The target is a probable nicotinate-nucleotide adenylyltransferase from Oscillospiraceae.

Target sequence: MITALFGGSFDPVHKGHVNAVRSLLDTIPQIDRVIIMPAFLNPFKANAMSPADGKDRMEMCRLAFGSIPVCEVSDYEISKGGVSYTAVTLEHLREIYPGDRLILTVGSDSLESLPRWHRAGDIIKMAEIAAAARSDEDMGRINGYADNIRRLGGVVHIIKTRPFDISSTEIREKILNNQDISCYIEEDVVKYIVCNKIYRNGDSFGCSDVQC

Starting minibinder: SEEEKQKKKLAKEIKKFLDNKEFRDLFSDKVKSKMKDFEEKGPESFTLDELKDFLEYLVASAPDDEQLDKIIDQMRKILGKDANEVLKILGLN

Structure prediction before any mutation:
């Protein structure tokens, strides 16, 4: 079987993440399963912009990816505690799915740095690389990064993604400032954020008609 | 008390990291702002668990494995063999 790893902070998960997974599946329709892997984050207590609890980030991912049947949310990195190197997470997936072809999804910037990652040679042996490239990126440069990995014996797929012009950081700032986020976030995730007061210092944002 | 000794040691080690320019320069302006907040409050205002949480926050801020390696390598450079105890706290070897 073919298993893809889609990692990230997902703080919160947004339409850009969901669109990236859909683009992955459009490009490599043979993928049998996508493992959504929320990273371990420590919400150091000093401010309201701290990362959401791991349980909340997992639930938001389940809600966001619930319409994509091949997506499964894993708690491995969160439950392991501490920070995880990619090679360690890939070894875990090889143990769970012995004999599977693994695909590691990365952004285009990570594609450039990947040969310098901890145990990069092992990563390239364990998994094929699927690199998400934004529509406005220089494809000559992206292909150059891919060629560097291919020279090391790696397999690289380029995934063209639809534009998504906002980051999770910007979304958290909008929530803190009581601004509307409904165009960036799946509806059930918005409801979860409002009802659980995630990223907030007080009562519900001024949209009081959200049922909890 | 053993916990008080561990707290004092970890606070000193974190202060060594924050005083080191090469270490600070590995991080974004947002993370540097939180380093300033930590320094303003003073290490003695934190419990042992809070010091561990701050250390984990710094390391977890790495956007990829390359940056994570740079942070870990600089911790080893600053602390020498004493880095092994810090790496154990982080779940790293």
């Amino acid at each position: 079987m073919i298993t893809a790893l889609f990692g990230g902070s997902f703080d919160p998960v947004h339409k850009g993440h969901v669109n990236a997974v859909r683009s992955l599946l459009d490009t490599i329709p043979q993928i049998d399963r996508v493992i959504i892997m929320p990273a371990f984050l420590n919400p150091f207590k000093a401010n309201a912009m701290s990362p959401a609890d791991g349980k909340d980030r997992m639930e938001m991912c389940r809600l966001a990816f619930g319409s994509i049947p091949v997506c499964e949310v894993s708690d491995y990195e969160i439950s392991k505690g501490g920070v995880s190197y990619t090679a360690v997470t890939l070894e875990h997936l090889r143990e769970i799915y012995p004999g599977d072809r693994l695909i590691l999804t990365v952004g285009s910037d990570s594609l450039e740095s990947l040969p310098r990652w901890h145990r990069a040679g092992d990563i390239i042996k364990m998994a094929e690389i699927a690199a998400a490239a934004r529509s406005d990126e220089d494809m000559g440069r992206i292909n150059g990064y891919a060629d560097n990995i291919r020279r090391l014996g790696g397999v690289v797929h380029i995934i063209k993604t639809r534009p998504f012009d906002i980051s999770s950081t910007e979304i958290r700032e909008k929530i803190l400032n009581n601004q509307d986020i409904s165009c960036y976030i799946e509806e059930d995730v918005v409801k979860y954020i409002v009802c659980n007061k995630i990223y907030r210092n007080g009562d519900s944002f001024g949209c009081s008609d959200v049922q909890c | 008390s053993e916990e008080e000794k561990q707290k004092k040691k970890l606070a000193k080690e974190i202060k060594k990291f924050l005083d080191n320019k090469e270490f600070r320069d590995l991080f974004s302006d947002k993370v540097k702002s939180k380093m300033k907040d930590f320094e303003e409050k003073g290490p003695e205002s934190f419990t042992l668990d809070e010091l561990k949480d701050f250390l984990e926050y710094l390391v977890a801020s790495a956007p990829d494995d390359e940056q994570l390696d740079k942070i870990i390598d600089q911790m080893r450079k600053i602390l020498g063999k004493d880095a092994n105890e810090v790496l154990k706290i982080l779940g790293l070897n």

All structures and binding effects described here were predicted by computer, and none was measured.

## Round 1: K41E

The first substitution, K41E, reversed a charge in the binder's helix 3, where Lys41 only grazed the target's Ala46. The modelled interface improved, and this design became the running best.

Glu41 formed a salt bridge with the target's Lys45, and the binder's Phe46 now packed against that same lysine. An acidic side chain probably suited this positively charged spot better than another lysine did.

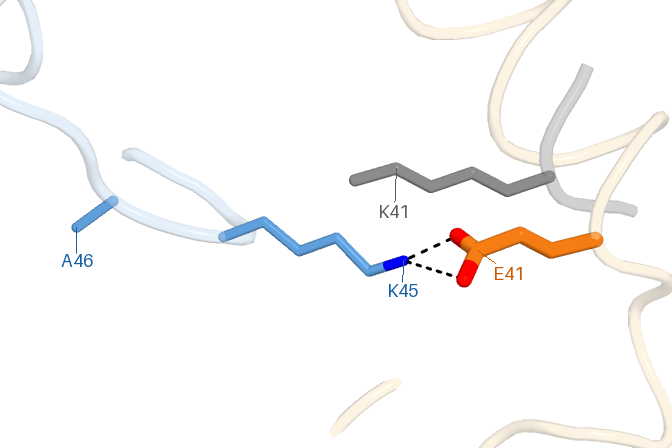
K41E beside the target's Lys45 and Ala46, with the old side chain in gray, the new one in orange and target residues in blue. The close-ups each come from a single predicted structure, whose polar contacts are dashed; the description keeps to bonds found in a majority of the models.

## Round 2: S28N

S28N changed a binder loop serine that had no lasting contact with the target. The variant ranked lower, so Ser28 stayed.

Asn28 made no steady contact either, although the binder's Asp69 gained packing against the target's Tyr85. The contacts do not explain the decline.

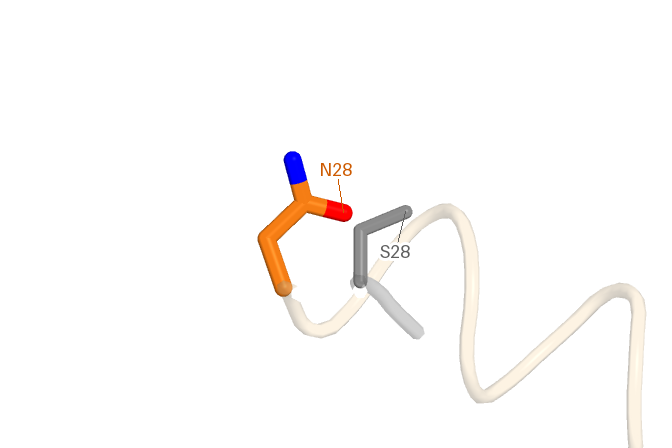
S28N, with no target residue near enough to be drawn.

## Round 3: D53S

Asp53, in the binder's helix 4, hydrogen-bonded to the target's Asn42 and packed against it. Shortening it with D53S left the ranking essentially unchanged, and the running best stood.

Ser53 kept the hydrogen bond without the packing, while the binder's Leu90 gained a backbone-to-backbone hydrogen bond with the target's Val83. A small hydroxyl seemed able to stand in for the carboxylate.

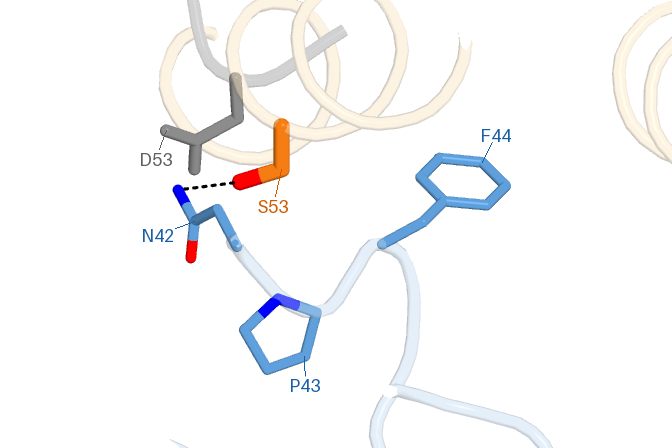
D53S with the target's Asn42, Pro43 and Phe44.

## Round 4: E56L

One turn along helix 4, E56L replaced a glutamate that lay against the target's Phe40 and Asn42 and hydrogen-bonded to the latter. The predicted effect was positive, and Leu56 joined the running best.

Leucine gave up the hydrogen bond but packed on both residues. Elsewhere, the target's Val83 gained a backbone hydrogen bond with the binder's Leu90 and packing from its Leu92. Covering the Phe40 ring with a nonpolar group probably cost less than stripping water from a charged one.

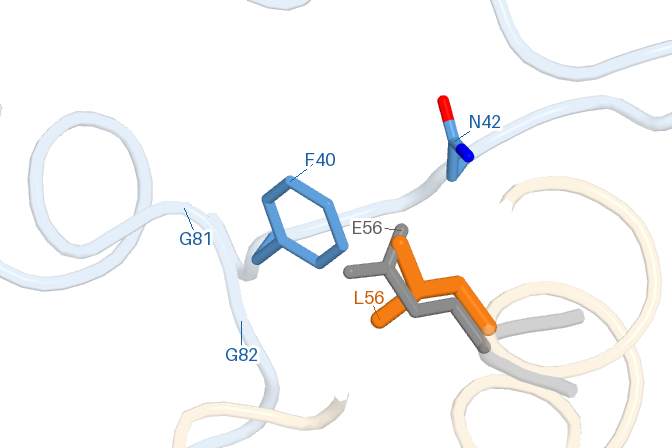
E56L with the target's Phe40, Asn42, Gly81 and Gly82.

## Round 5: E41K and A60I

E41K restored the binder's original lysine in place of the glutamate paired with the target's Lys45. Alongside it, A60I enlarged a helix 4 alanine that brushed the target's Phe40, Leu41 and Val83. The pair was predicted to bind much more weakly and was dropped.

Ile60 packed on Phe40 and Leu41, and the binder's Asp53 gained packing on the target's Asn42. However, the salt bridge vanished, the binder's Phe46 left Lys45, and its Phe38 left the target's Phe44. This round alone could not divide the blame between the substitutions.

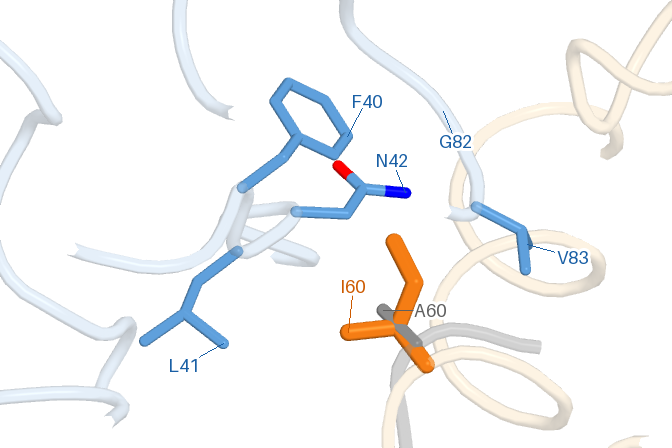
A60I with the target's Phe40, Leu41, Asn42, Gly82 and Val83.

## Round 6: A60I

Here A60I was made alone, replacing the alanine at the edge of the target's Phe40, Leu41 and Val83 while Glu41 remained in the binder. The modelled interface deteriorated sharply, and Ala60 was retained.

Ile60 again packed on Phe40 and Leu41. The binder's Asp53 and Leu56 also gained packing, on the target's Asn42 and Gly82 respectively, so lost contacts were not the explanation. The bulky, branched side chain may have strained the fit of helix 4.

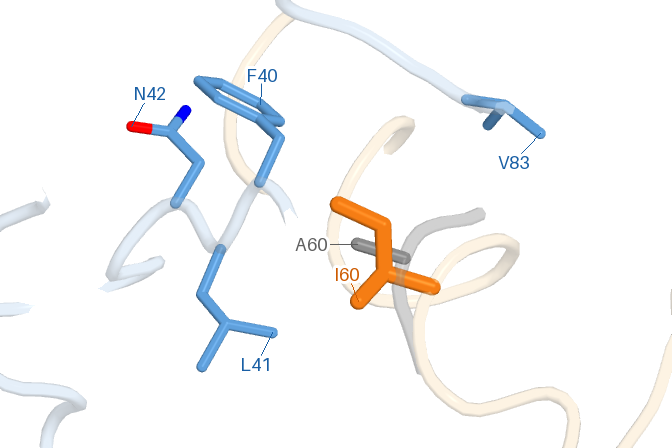
A60I with the target's Phe40, Leu41, Asn42 and Val83.

## Round 7: D53S and V59G

Both substitutions trimmed helix 4. D53S replaced the aspartate hydrogen-bonded to the target's Asn42, and V59G removed a side chain resting on the target's Val83. Together they were expected to help, and both entered the running best.

Ser53 kept the hydrogen bond to Asn42, added one involving the backbone and packed on the target's Phe44. Gly59 hardly reached Val83, while the binder's Tyr57 gained contact with the target's Pro43. Less bulk may have let the helix settle closer. D53S had been neutral in an earlier design, but without V59G on its own, the gain belonged to the pair.

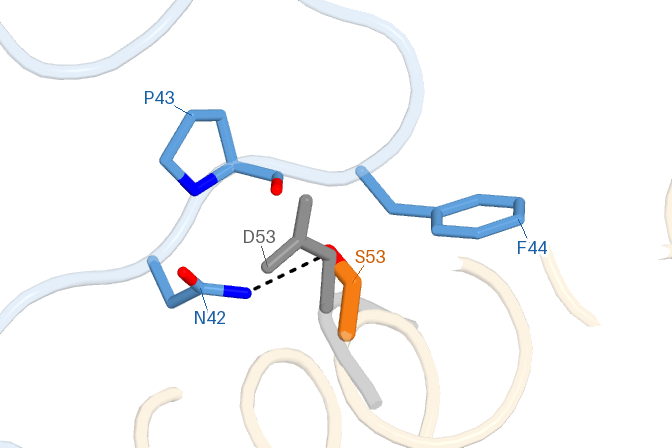
D53S with the target's Asn42, Pro43 and Phe44.

## Round 8: L56M and Y57F

L56M changed the binder's leucine against the target's Phe40 and Asn42, while Y57F took the hydroxyl off the tyrosine against the target's Pro43 and Phe44. The predicted effect was negative, and neither was kept.

Met56 held the same partners, but Phe57 packed only on Phe44. The binder's Ser53 lost its backbone hydrogen bond with Asn42, and its Lys34 lost a hydrogen bond to the Phe44 backbone. Either substitution could have loosened the fit along this target loop.

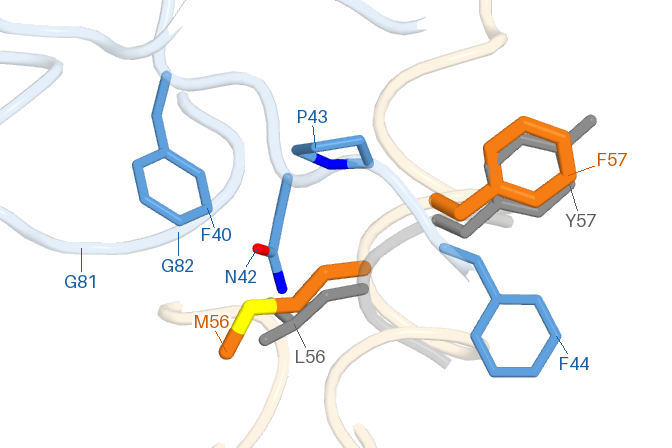
L56M and Y57F with the target's Phe40, Asn42, Pro43, Phe44, Gly81 and Gly82.

## Round 9: F54R

Phe54 in the binder's helix 4 packed on the target's Phe44. With F54R, the design was predicted to bind more weakly, so the phenylalanine stayed.

Arg54 still touched Phe44, but helix 3 lost ground. Its Lys34 and Phe38 lost their contacts with Phe44, and its Glu41 lost the salt bridge to the target's Lys45. A charged side chain probably disturbed the aromatic cluster around Phe44.

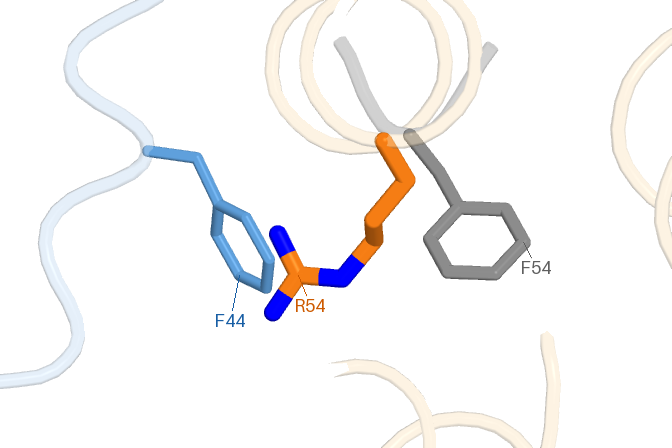
F54R beside the target's Phe44.

## Round 10: L90V

L90V shortened a residue in the binder's helix 6 whose backbone hydrogen-bonded to that of the target's Val83. The modelled interface was about as good as before, and Leu90 remained.

Val90 preserved the bond and added packing on Val83. Because the bond ran between backbones, it presumably tolerated either side chain.

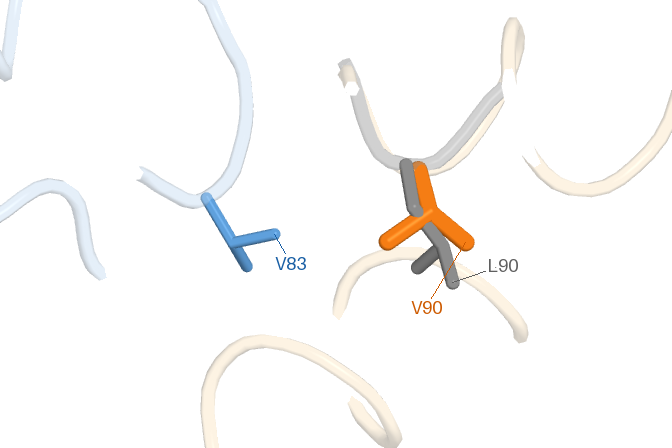
L90V beside the target's Val83.

## Round 11: L92I

In the binder's C-terminal loop, Leu92 lay against the target's Val83 and Tyr85. L92I made no appreciable difference to the ranking and was not carried forward.

Ile92 packed on the same residues, suggesting that this patch accepted either shape of nonpolar side chain.

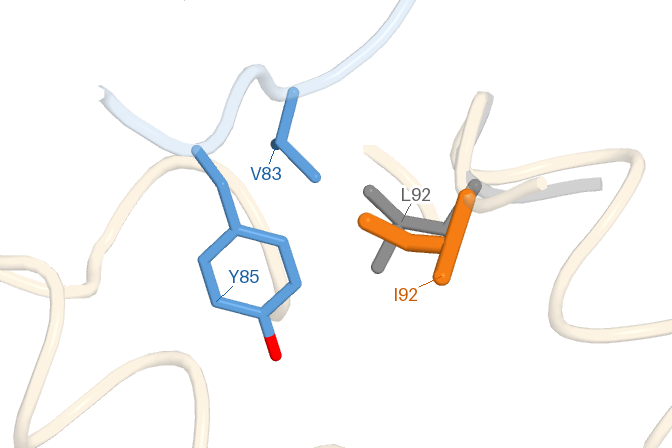
L92I with the target's Val83 and Tyr85.

## Round 12: I72W

I72W put a large ring into the binder's helix 5, where Ile72 made only glancing contact with the target's Tyr85. The variant ranked far lower and was discarded.

The complex could no longer be placed reliably, leaving no new contacts to interpret. Tryptophan may have crowded Tyr85 or disrupted the binder's own packing.

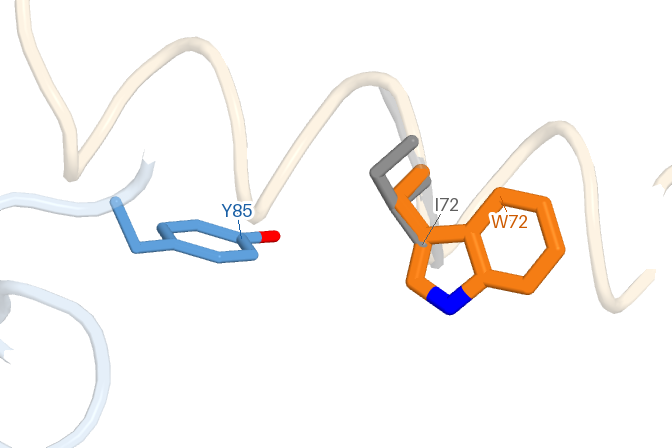
I72W laid onto the earlier design's pose, beside the target's Tyr85.

## Round 13: F46W and D65S

F46W enlarged the binder loop residue that packed on the target's Phe44 and Lys45. D65S shortened a helix 5 aspartate that packed on the target's Tyr85, Thr86 and Trp117 and hydrogen-bonded to both the backbone and side chain of Thr86. The combination was expected to hurt badly and was set aside.

No dependable binding arrangement emerged. Separate parts of the interface had changed at once, and either could have been responsible.

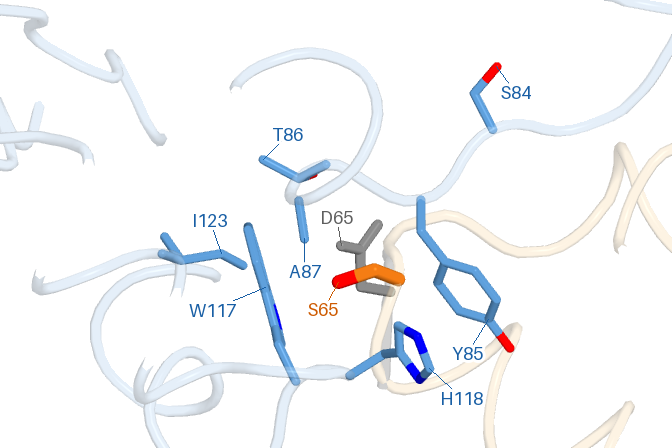
D65S laid onto the earlier design's pose, with target residues including Tyr85, Thr86 and Trp117.

## Round 14: E50Y and D64S

E50Y replaced a helix 4 glutamate that skimmed the target's Phe44. D64S replaced a binder loop aspartate that by now only brushed the target's Ser113 and Trp117. The modelled interface deteriorated severely, so the running best was unchanged.

The binder's position became uncertain. Such light contacts do not account for so large a loss, and the effects of the substitutions could not be separated.

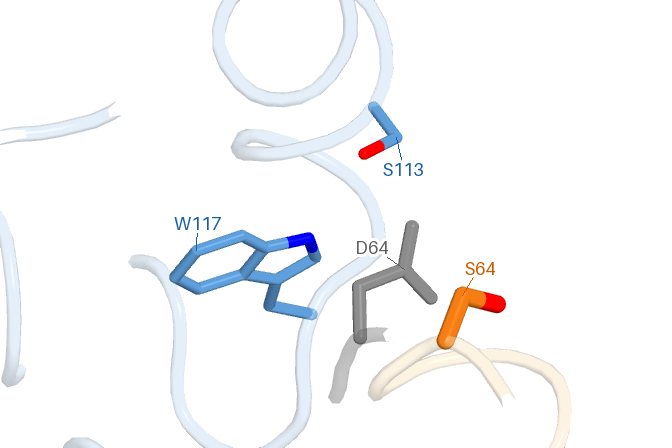
D64S laid onto the earlier design's pose, with the target's Ser113 and Trp117.

## Round 15: D64F

D64F placed an aromatic ring at the same loop position, on the fringe of the target's Ser113 and Trp117. This design ranked lower, and Asp64 was kept.

Phe64 packed on Trp117, but the binder's Tyr57 lost contact with the target's Pro43. The ring may have shifted the binder. Aspartate just before a helix can also stabilize its first turn, which phenylalanine cannot do in the same way.

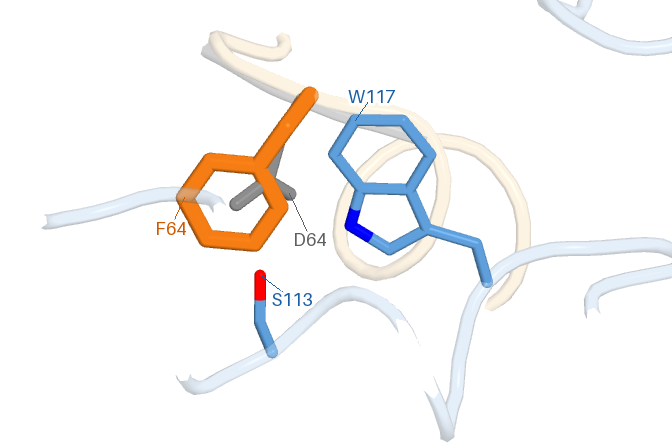
D64F with the target's Ser113 and Trp117.

## Round 16: D65Y

D65Y replaced the binder's aspartate that hydrogen-bonded to the target's Thr86 and nestled against Tyr85 and Trp117. The predicted effect was strongly negative, and Asp65 stayed.

There was no trustworthy model of the complex. Thr86 lies at the start of a target helix, where an exposed backbone NH makes a good partner for a carboxylate. Tyrosine, like the serine tried earlier, lacked that group, and it may also have been too large.

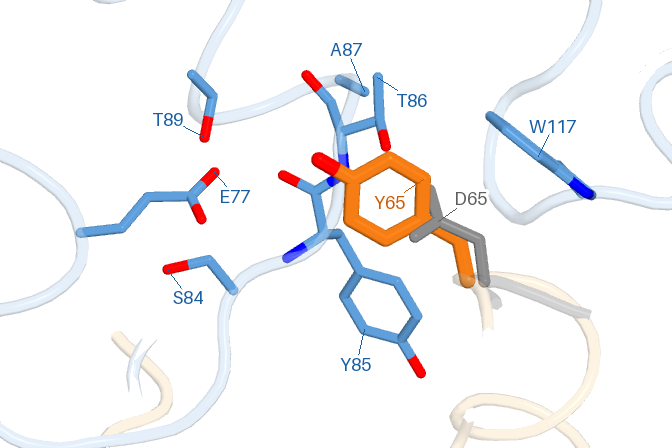
D65Y laid onto the earlier design's pose, with target residues including Tyr85, Thr86 and Trp117.

## Round 17: F46M

F46M exchanged the binder's ring against the target's Phe44 and Lys45 for a flexible chain. The variant was predicted to bind far more weakly and was not adopted.

Its placement on the target was unresolved. Together with the earlier tryptophan variant, which also carried D65S, this suggested that the site needed phenylalanine's particular size and flat shape.

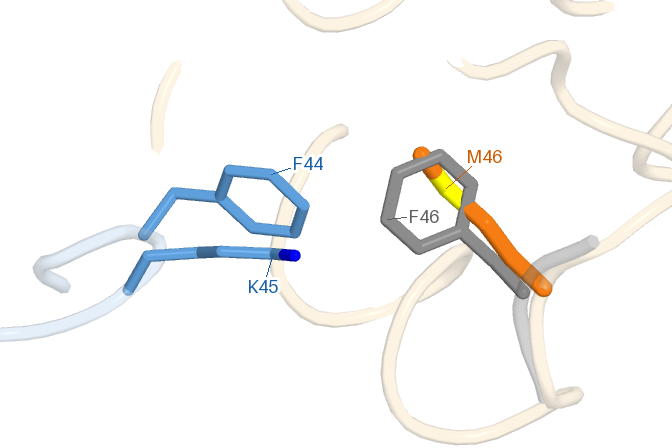
F46M laid onto the earlier design's pose, with the target's Phe44 and Lys45.

## What the predictions favor

The best design overall came from round 7 and carried K41E, D53S, E56L and V59G. It ranked far higher than the starting design, with a confidently modelled interface.

Final sequence: SEEEKQKKKLAKEIKKFLDNKEFRDLFSDKVKSKMKDFEEEGPESFTLDELKSFLLYLGASAPDDEQLDKIIDQMRKILGKDANEVLKILGLN

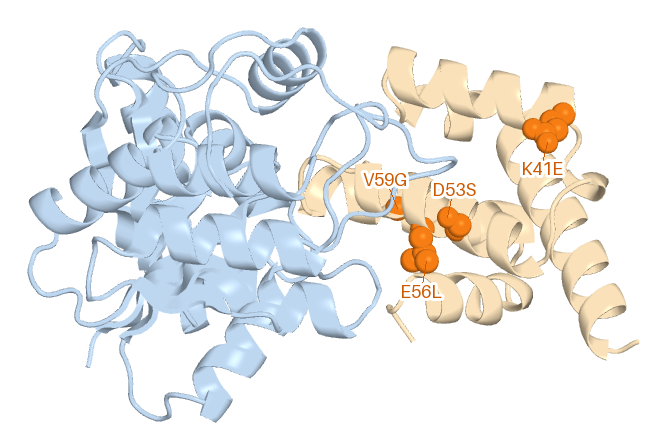
The final complex, with the target in pale blue, the binder in pale orange and side chains that differ from the start as orange spheres.

Along the target loop from Phe40 to Lys45, the predictions favor an aromatic cradle for Phe44, built from the binder's Phe38, Phe46, Phe54 and Tyr57. They also favor glutamate at binder position 41 to meet Lys45, leucine at 56 against Phe40, and a hydrogen-bonding residue at 53 for Asn42. Small residues suit this face of helix 4, with alanine at 60 and glycine at 59, the latter supported only alongside Ser53.

On the other side of the interface, they favor the binder's Asp65 against the target's Thr86 and medium-sized nonpolar residues at binder positions 90 and 92 near Val83 and Tyr85. The binder's Leu68 and Asp69 also met Tyr85, and its Glu66 paired with the target's Arg116, though these were never varied.

The predictions argue against extra bulk at binder positions 60, 64 and 72, a positive charge at 41 or 54, and replacing Phe46 or Asp65. New packing alone is a poor guide, since both Ile60 and Phe64 added contacts and were still predicted to weaken binding.